# A helical minibinder against bat interleukin-3

The binder covered a mostly helical surface of interleukin-3 from Microchiroptera. One target helix formed the middle of the site, presenting a cluster of threonines followed by a lysine and a glutamate. The loops at either end and a helix near the target's C-terminus lay around it.

Target sequence: MSSLSILALLLLLLAHRTPPAQGHPLLTTYITLIKEMGSLLSQPPALPKGDLGINHKLTLQDRTLLRPNLEKFLDAAKNFENKTQQIRKILPEFRKVVPTAPSTNCSISFEENDWDDFRRKLKEYLDSLRRFVNDKIFRQTTRSSSGP

Starting binder, 63 residues: MTIKQLIELIQSLIKDYEFYAKLYEKFKENNPEGAEFSKKALQELKSNIITYLIRLYKKMENQ

Predicted starting complex, target first:
């Protein structure tokens, strides 16, 4: 049985040496938050096998719909309060990085009271968010591979 | 999250940390903007890793 006291001491030493975060999360913190939400959505019970229809995939991958879709997920998450406690804390932070967009009729929709439908769609949306944040990170680092 | 999922998340963040550590070394002498971004990324990743390590410790303590 591992030395939990040693782990606690290491955590305290690491916390002591870490400066407090400044007000706004950096772009790499948004990647961390996407990874946490992906883990939360993959908790048991496992998603049944299935795939999104092409129209849902295209909607969730459309960068012009990133903000309308974000707002739809935040609203829909309220229907699953016990299952989305942490997601409802994390997901709103993305309003700070996803630009506002004009009103649209074409955002994602959900099957009523279907947790697996919500999970499947949110996982696809998180891939789109990750690509968006990674693109912003790439632009802030020069073509980092100026050599090989 | 399960203990396994939490460990996997922490491992993924450590890989990100290693990536930005290499990127900082690449840029520190010849790309001040890239170096500054990489340095800030390392600080944030360290803070994030510590956060999840604390959650892992608390979850193991409750078993």
């Amino acid at each position: 049985m591992s030395s939990l006291s040693i782990l606690a001491l290491l955590l305290l030493l690491l916390a002591h040496r870490t400066p407090p975060a400044q007000g706004h999360p950096l772009l790499t913190t948004y990647i961390t938050l996407i990874k946490e939400m992906g883990s939360l959505l993959s908790q048991p019970p496992a998603l049944p096998k299935g795939d999104l229809g092409i129209n849902h995939k295209l909607t969730l991958q459309d960068r012009t719909l990133l903000r309308p879709n974000l707002e739809k997920f935040l609203d829909a998450a309220k229907n699953f309060e016990n299952k989305t406690q942490q997601i409802r804390k994390i997901l709103p932070e993305f309003r700070k990085v996803v630009p506002t967009a004009p009103s649209t009729n074409c955002s994602i929709s959900f099957e009523e009271n279907d947790w697996d439908d919500f999970r499947r769609k949110l996982k696809e949306y998180l891939d789109s968010l990750r690509r968006f944040v990674n693109d912003k990170i790439f632009r802030q680092t020069t073509r980092s591979s100026s050599g090989p | 999250m399960t203990i396994k999922q939490l460990i996997e998340l922490i491992q993924s963040l450590i890989k990100d940390y290693e990536f930005y550590a290499k990127l900082y070394e690449k840029f520190k002498e010849n790309n001040p903007e890239g170096a500054e971004f990489s340095k800030k990324a390392l600080q944030e990743l360290k803070s994030n890793i510590i956060t999840y390590l604390i959650r892992l410790y608390k979850k193991m303590e409750n078993q």

All structures and effects on binding described here were computed, and none was measured. Each variant was compared with its parent, the best design up to that point.

## Asn48Gln/Tyr52Thr

Bearing the Asn48Gln/Tyr52Thr swaps, the binder was predicted to bind much less strongly, and both were dropped. In the parent, these helix 2 residues both rested on target Thr32, with Asn48 hydrogen bonding to it and Tyr52 also packing against and hydrogen bonding to target Glu36. The variant could not be placed reliably, so its contacts were unknown. Threonine lacks tyrosine's reach, which may have mattered, but neither swap was tested alone.

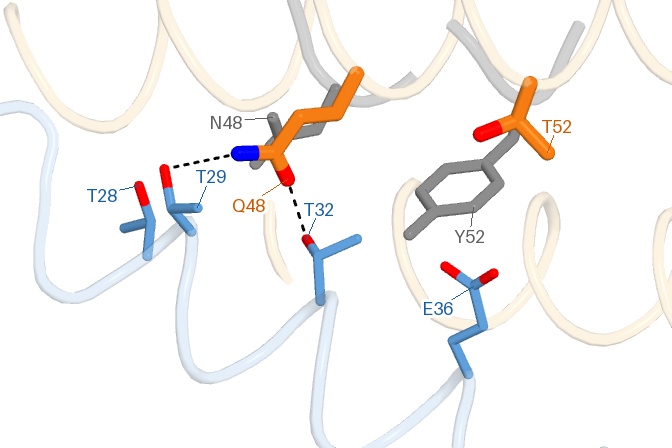
Asn48Gln/Tyr52Thr near target Thr28, Thr29, Thr32 and Glu36, with old side chains in gray, new ones in orange and target residues in blue. Dashes in these pictures mark polar contacts in a single prediction; the description keeps to bonds found in a majority of the models.

## Lys40Met

Lys40Met, placed in the parent, shifted predicted binding favorably and was carried forward. Lys40, on helix 2, had packed against Leu26 in a target loop, whereas methionine only grazed it. The contacts therefore did not explain the gain, although an uncharged side chain may be the better neighbor for a leucine.

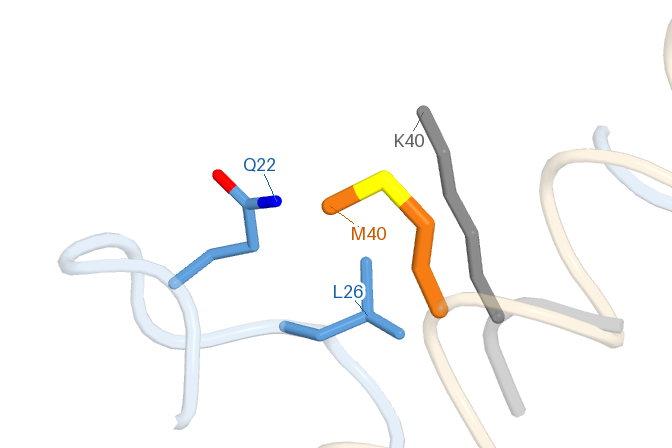
Lys40Met beside target Gln22 and Leu26.

## Glu44Asp/Tyr57Asp

With Glu44Asp/Tyr57Asp, predicted binding improved, and both swaps entered the parent. Glu44, on helix 2, had packed against target Leu26 and hydrogen bonded to target Thr29. Aspartate kept these interactions, packed against Thr29, and added hydrogen bonds to the target's Thr28 and Thr29 backbone. The shorter side chain seemed to put its carboxylate where these donors could reach it. Position 57, further along the helix, made no lasting target contact before or after. Asp44 was thus the likelier cause, though the swaps were never separated.

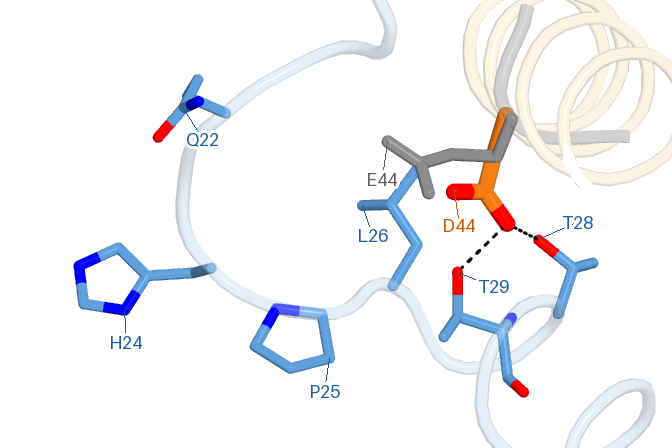
Glu44Asp with target Gln22, His24, Pro25, Leu26, Thr28 and Thr29.

## Asn48His

Carrying Asn48His, the binder was predicted to bind more strongly, and this variant became the parent. Histidine gave up asparagine's hydrogen bond to target Thr32 but packed against both Thr29 and Thr32. The binder also shifted on the target, and its Phe37 picked up contact with target Thr28. A flat ring spanning neighboring threonines may have been worth more than the hydrogen bond, though the new pose could also have contributed.

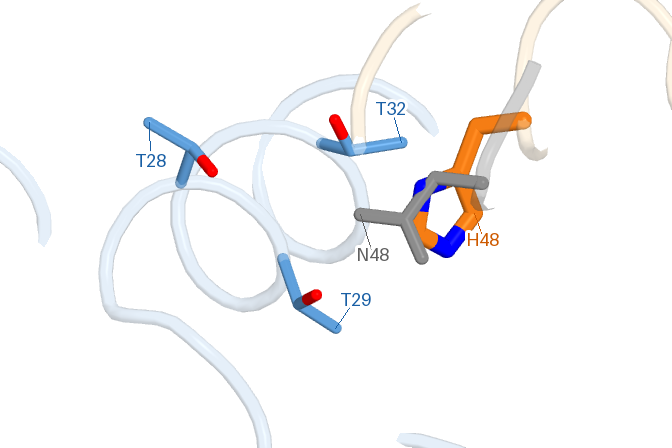
Asn48His beside target Thr28, Thr29 and Thr32.

## Phe37Val

Phe37Val shifted predicted binding unfavorably and was not kept. From helix 2, the phenylalanine ring had bridged target Leu27 and Thr28 on one side and Ile137, Gln140 and Thr141 on the other. Valine reached only Gln140 and Thr141. Binder Tyr20 gained contact with target Ile137, but this apparently could not replace a large side chain lying between the target helices.

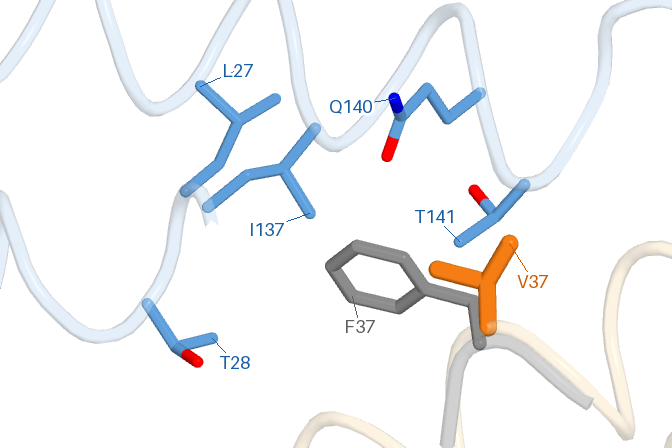
Phe37Val among target Leu27, Thr28, Ile137, Gln140 and Thr141.

## Leu13Ile

For Leu13Ile, predicted binding stayed about the same, so the parent was retained. Leu13, on helix 1, had packed against target Thr32, which isoleucine only brushed. Binder His48 gained a hydrogen bond to that threonine, while binder Asp44 lost its packing on target Thr29. These small changes may have offset one another, with position 13 remaining hydrophobic.

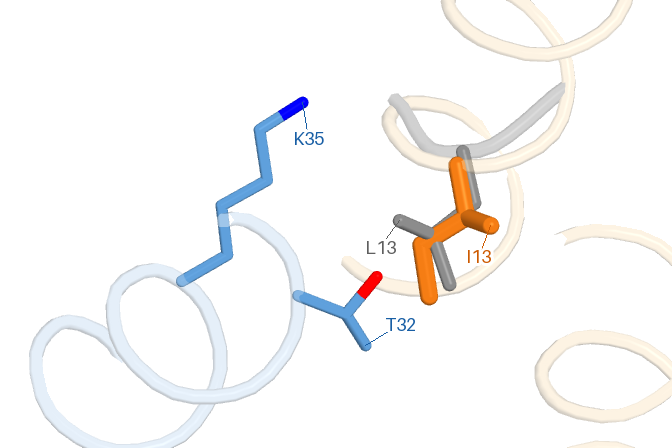
Leu13Ile near target Thr32 and Lys35.

## Ile14Met

With Ile14Met, the binder was expected to bind with essentially unchanged strength, and the swap was left out. Ile14, on helix 1, had rested against Leu7 in the target's N-terminal helix, but methionine found no stable partner. Binder Phe27 also lost contact with target Thr141. Neither contact appeared to contribute much.

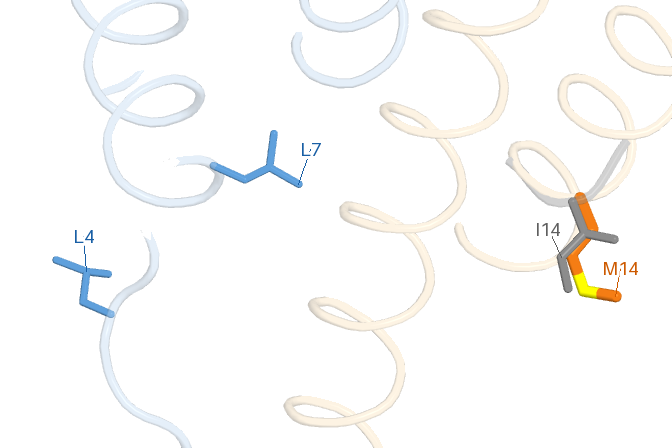
Ile14Met near target Leu4 and Leu7.

## Thr2Trp

Thr2Trp left predicted binding about where it was and was not adopted. In the binder's N-terminal loop, Thr2 had scarcely reached target Pro44. Tryptophan packed against target Gln43 and Pro44, and its backbone hydrogen bonded to Gln43. Binder Met1 gained packing on Gln43, and binder Gln5 on target Ser39. However, Gln5 lost its hydrogen bonds to the target backbone at Ser39 and Ser42, and the contact between binder Phe27 and target Thr141 disappeared. The bulky ring seemed to exchange one set of interactions for another.

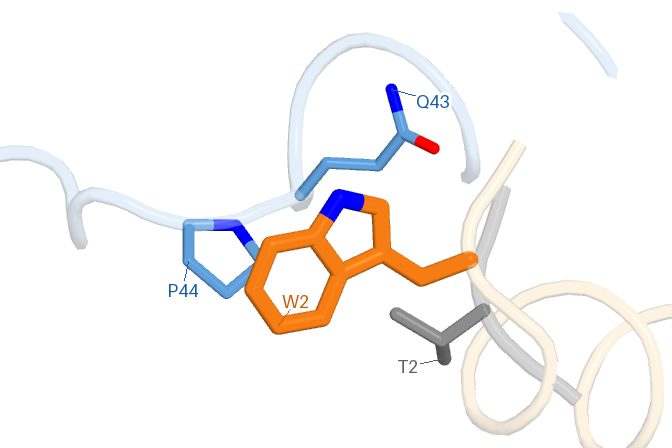
Thr2Trp beside target Gln43 and Pro44.

## Glu18Gln

After Glu18Gln, predicted binding persisted roughly unchanged, and the parent stood. Neither side chain at this helix 1 position engaged the target consistently, so the charge probably had little role in binding. Binder Phe27 again came away from target Thr141 without evident cost.

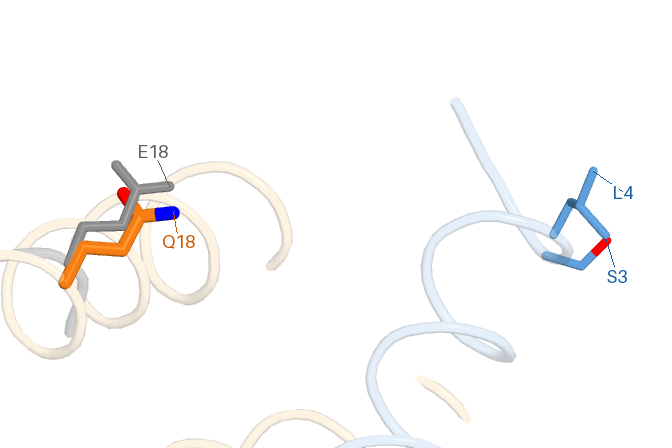
Glu18Gln with target Ser3 and Leu4.

## Asp44Ile

Bearing Asp44Ile, the binder was predicted to bind far less strongly, and the swap was discarded. Isoleucine still packed against target Leu26, but it could not accept the hydrogen bonds that aspartate had received from target Thr28 and Thr29. Binder Gln5, Leu9 and Phe37 each lost some packing, while Phe37 gained target Leu26 and His48 hydrogen bonded to target Thr32. The likely cost was leaving the threonine hydroxyls and backbone without their polar partner.

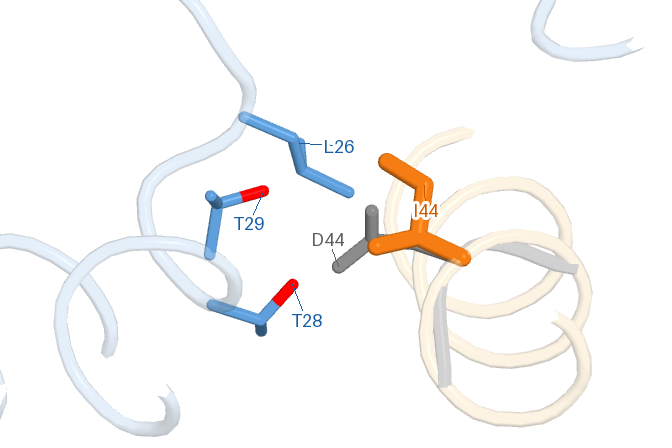
Asp44Ile near target Leu26, Thr28 and Thr29, with the old binder overlaid on the new pose.

## Leu9Ile

Leu9Ile, introduced into the parent, moved predicted binding unfavorably and was set aside. Leu9, on helix 1, had packed against target Lys35 and Glu36, whose side chains offer nonpolar stems. Isoleucine made only glancing contact with these and with target Ser39. Binder Ser12, Leu13 and Tyr20 gained packing, but Gln5 lost its hold on target Ser42 and Gln43, and Phe37 left target Thr28. Branching closer to the backbone probably gave a poorer fit here.

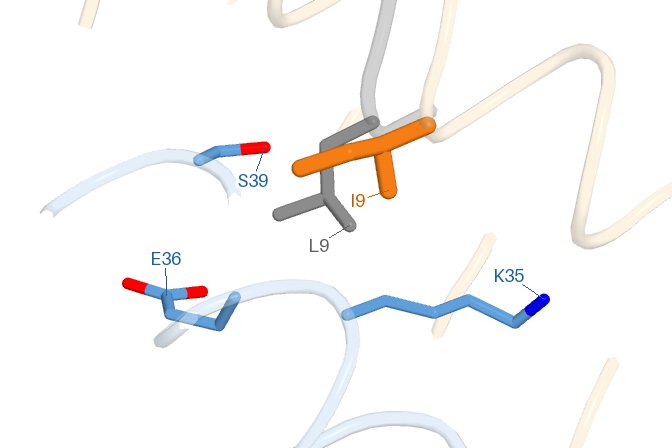
Leu9Ile beside target Lys35, Glu36 and Ser39.

## Met1Leu/Asp44Leu

For Met1Leu/Asp44Leu, predicted binding deteriorated sharply, and neither swap was kept. At the binder's N-terminus, leucine preserved methionine's packing on target Ser39 and Leu40 but missed Glu36. Leu44 only skimmed target Thr28 and Thr29, with none of aspartate's hydrogen bonds. Binder Gln5 lost its contacts with target Ser42 and Gln43, though His48 gained a hydrogen bond to target Thr32. The result resembled Asp44Ile, suggesting the same need for a polar residue, but a contribution from Met1Leu could not be excluded.

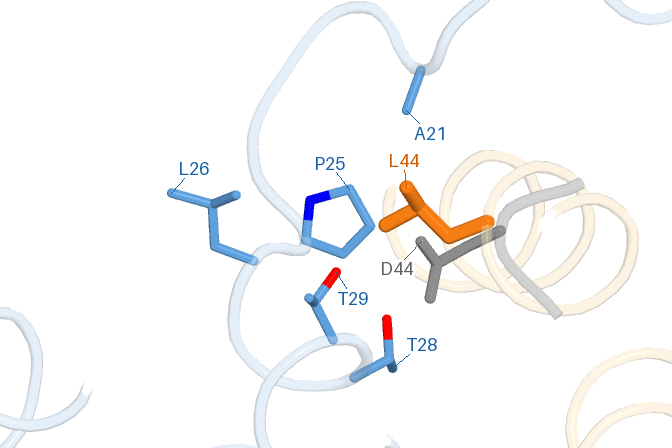
Asp44Leu with target Ala21, Pro25, Leu26, Thr28 and Thr29.

## Leu13Asn

With Leu13Asn, the binder was modelled as binding less strongly, so leucine stayed. Asparagine replaced the packing on target Thr32 with a hydrogen bond. Since isoleucine had been tolerated despite little contact, the position seemed to favor hydrophobic character more than an exact fit. The new bond may not have repaid the cost of removing water from an amide.

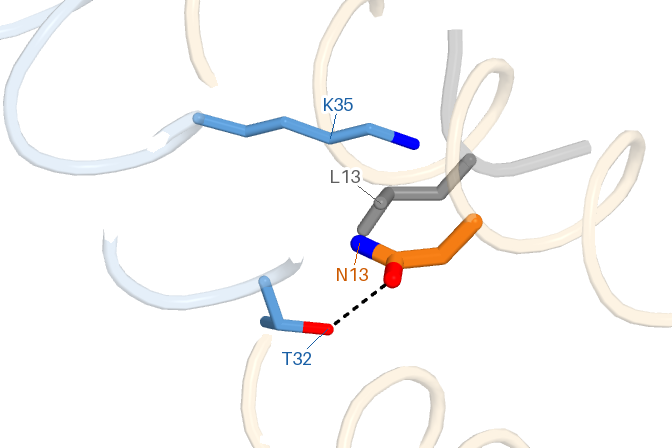
Leu13Asn near target Thr32 and Lys35.

## Ile49Thr/Leu53Gln

Ile49Thr/Leu53Gln left predicted binding much as it was, and the pair was not carried forward. On helix 2, Ile49 had packed against target Leu11, a contact that threonine did not maintain. Position 53 had no persistent target partner as either leucine or glutamine. Binder Phe27 also lost target Thr141. As with Ile14Met, giving up a contact with the target's N-terminal helix seemed to cost little.

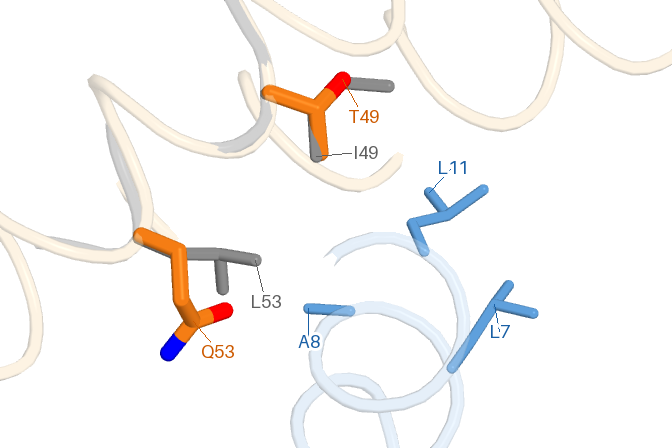
Ile49Thr/Leu53Gln near target Leu7, Ala8 and Leu11.

## Ala41Gly

With Ala41Gly, predicted binding deteriorated greatly, and the swap was rejected. The methyl group of Ala41, on helix 2, had sat against target Thr28. Glycine hardly touched that residue, and binder Phe37 lost contact with it too. Removing the methyl probably left a gap in a snug part of the interface, and glycine's flexibility may also have loosened the helix.

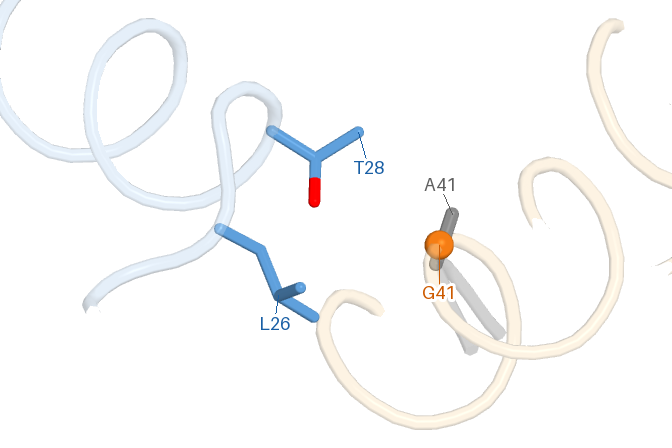
Ala41Gly beside target Leu26 and Thr28.

## Met1Arg/Glu33Lys

Carrying Met1Arg/Glu33Lys, the binder was predicted to bind less strongly, and the parent was kept. Arg1 formed a salt bridge with target Glu36 in place of methionine's packing on Glu36, Ser39 and Leu40. On helix 2, Glu33 had lacked a regular target contact, and lysine just grazed target Arg143 and Gly147. Binder Tyr52 also lost its packing on target Thr32. Either the lost packing or a positive charge near Arg143 could have been responsible, and the swaps were not tested separately.

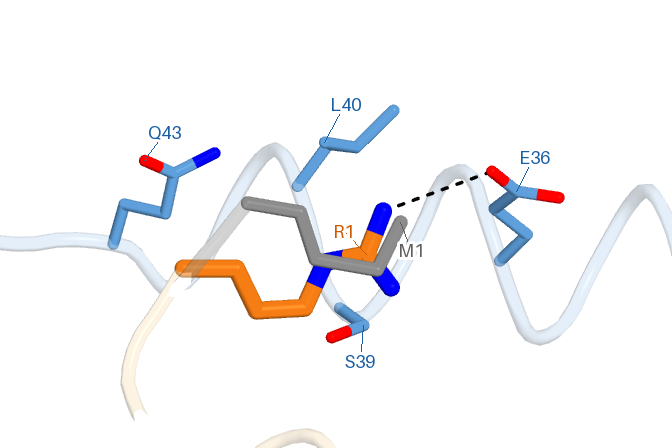
Met1Arg with target Glu36, Ser39, Leu40 and Gln43.

## Ala41Val

Ala41Val shifted predicted binding very unfavorably and was dropped. Valine still packed against target Thr28, but the binder moved on the target. Its Phe37 lost target Leu27, its Phe27 lost target Thr141, and its Asn31 lost a hydrogen bond to the Thr141 backbone. Together with the glycine variant, this suggested a space that fitted a methyl group, with valine's extra bulk displacing the binder.

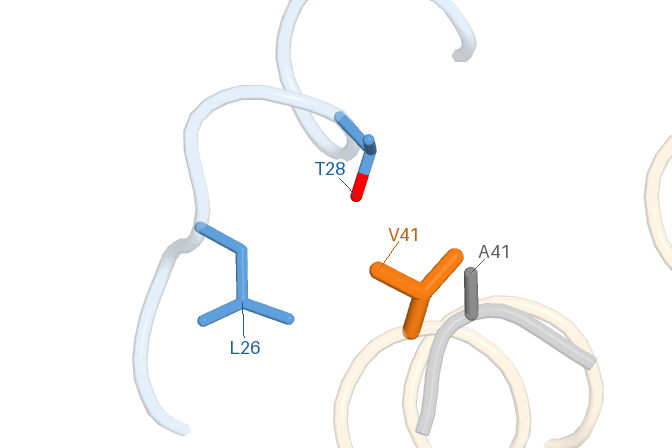
Ala41Val beside target Leu26 and Thr28.

## The best design and what the target favors

The best design carried Lys40Met/Glu44Asp/Asn48His/Tyr57Asp. It had a confidently modelled interface and was predicted to bind far better than the starting binder.

Final sequence: MTIKQLIELIQSLIKDYEFYAKLYEKFKENNPEGAEFSKMALQDLKSHIITYLIRLDKKMENQ

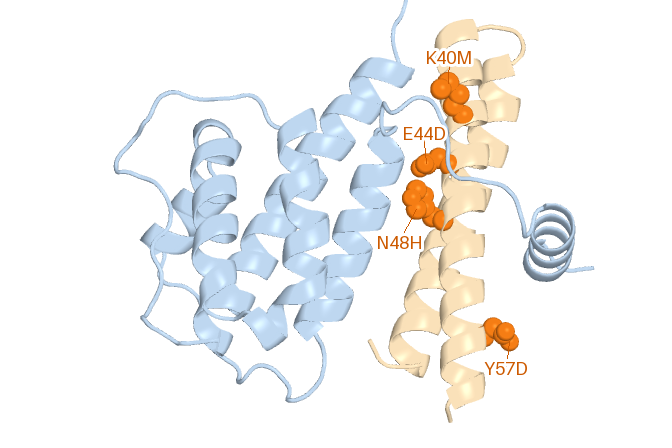
The whole final complex, with the target in pale blue, the binder in pale orange and the side chains that differ from the start as orange spheres.

The predictions favored a close fit of binder helix 2 against target Leu26, Thr28, Thr29 and Thr32. This meant a large aromatic at position 37, methionine over lysine at 40, alanine at 41, a short hydrogen bond acceptor such as aspartate at 44, and histidine over asparagine at 48. On helix 1, they favored leucine at 9 and a hydrophobic residue at 13.

Binder Ser12 and Asp16 paired with target Lys35, and binder Met1, Tyr52 and Arg55 met target Glu36, although none of these was tested alone. Binder positions 2, 14, 18, 49 and 53 tolerated the swaps tried.

The changes most clearly disfavored by the predictions were a hydrophobic residue at 44 and either shrinking or enlarging Ala41. Valine at 37, isoleucine at 9 and asparagine at 13 were also worth avoiding, and a new hydrogen bond or salt bridge was no assurance of stronger predicted binding when it came at the expense of packing.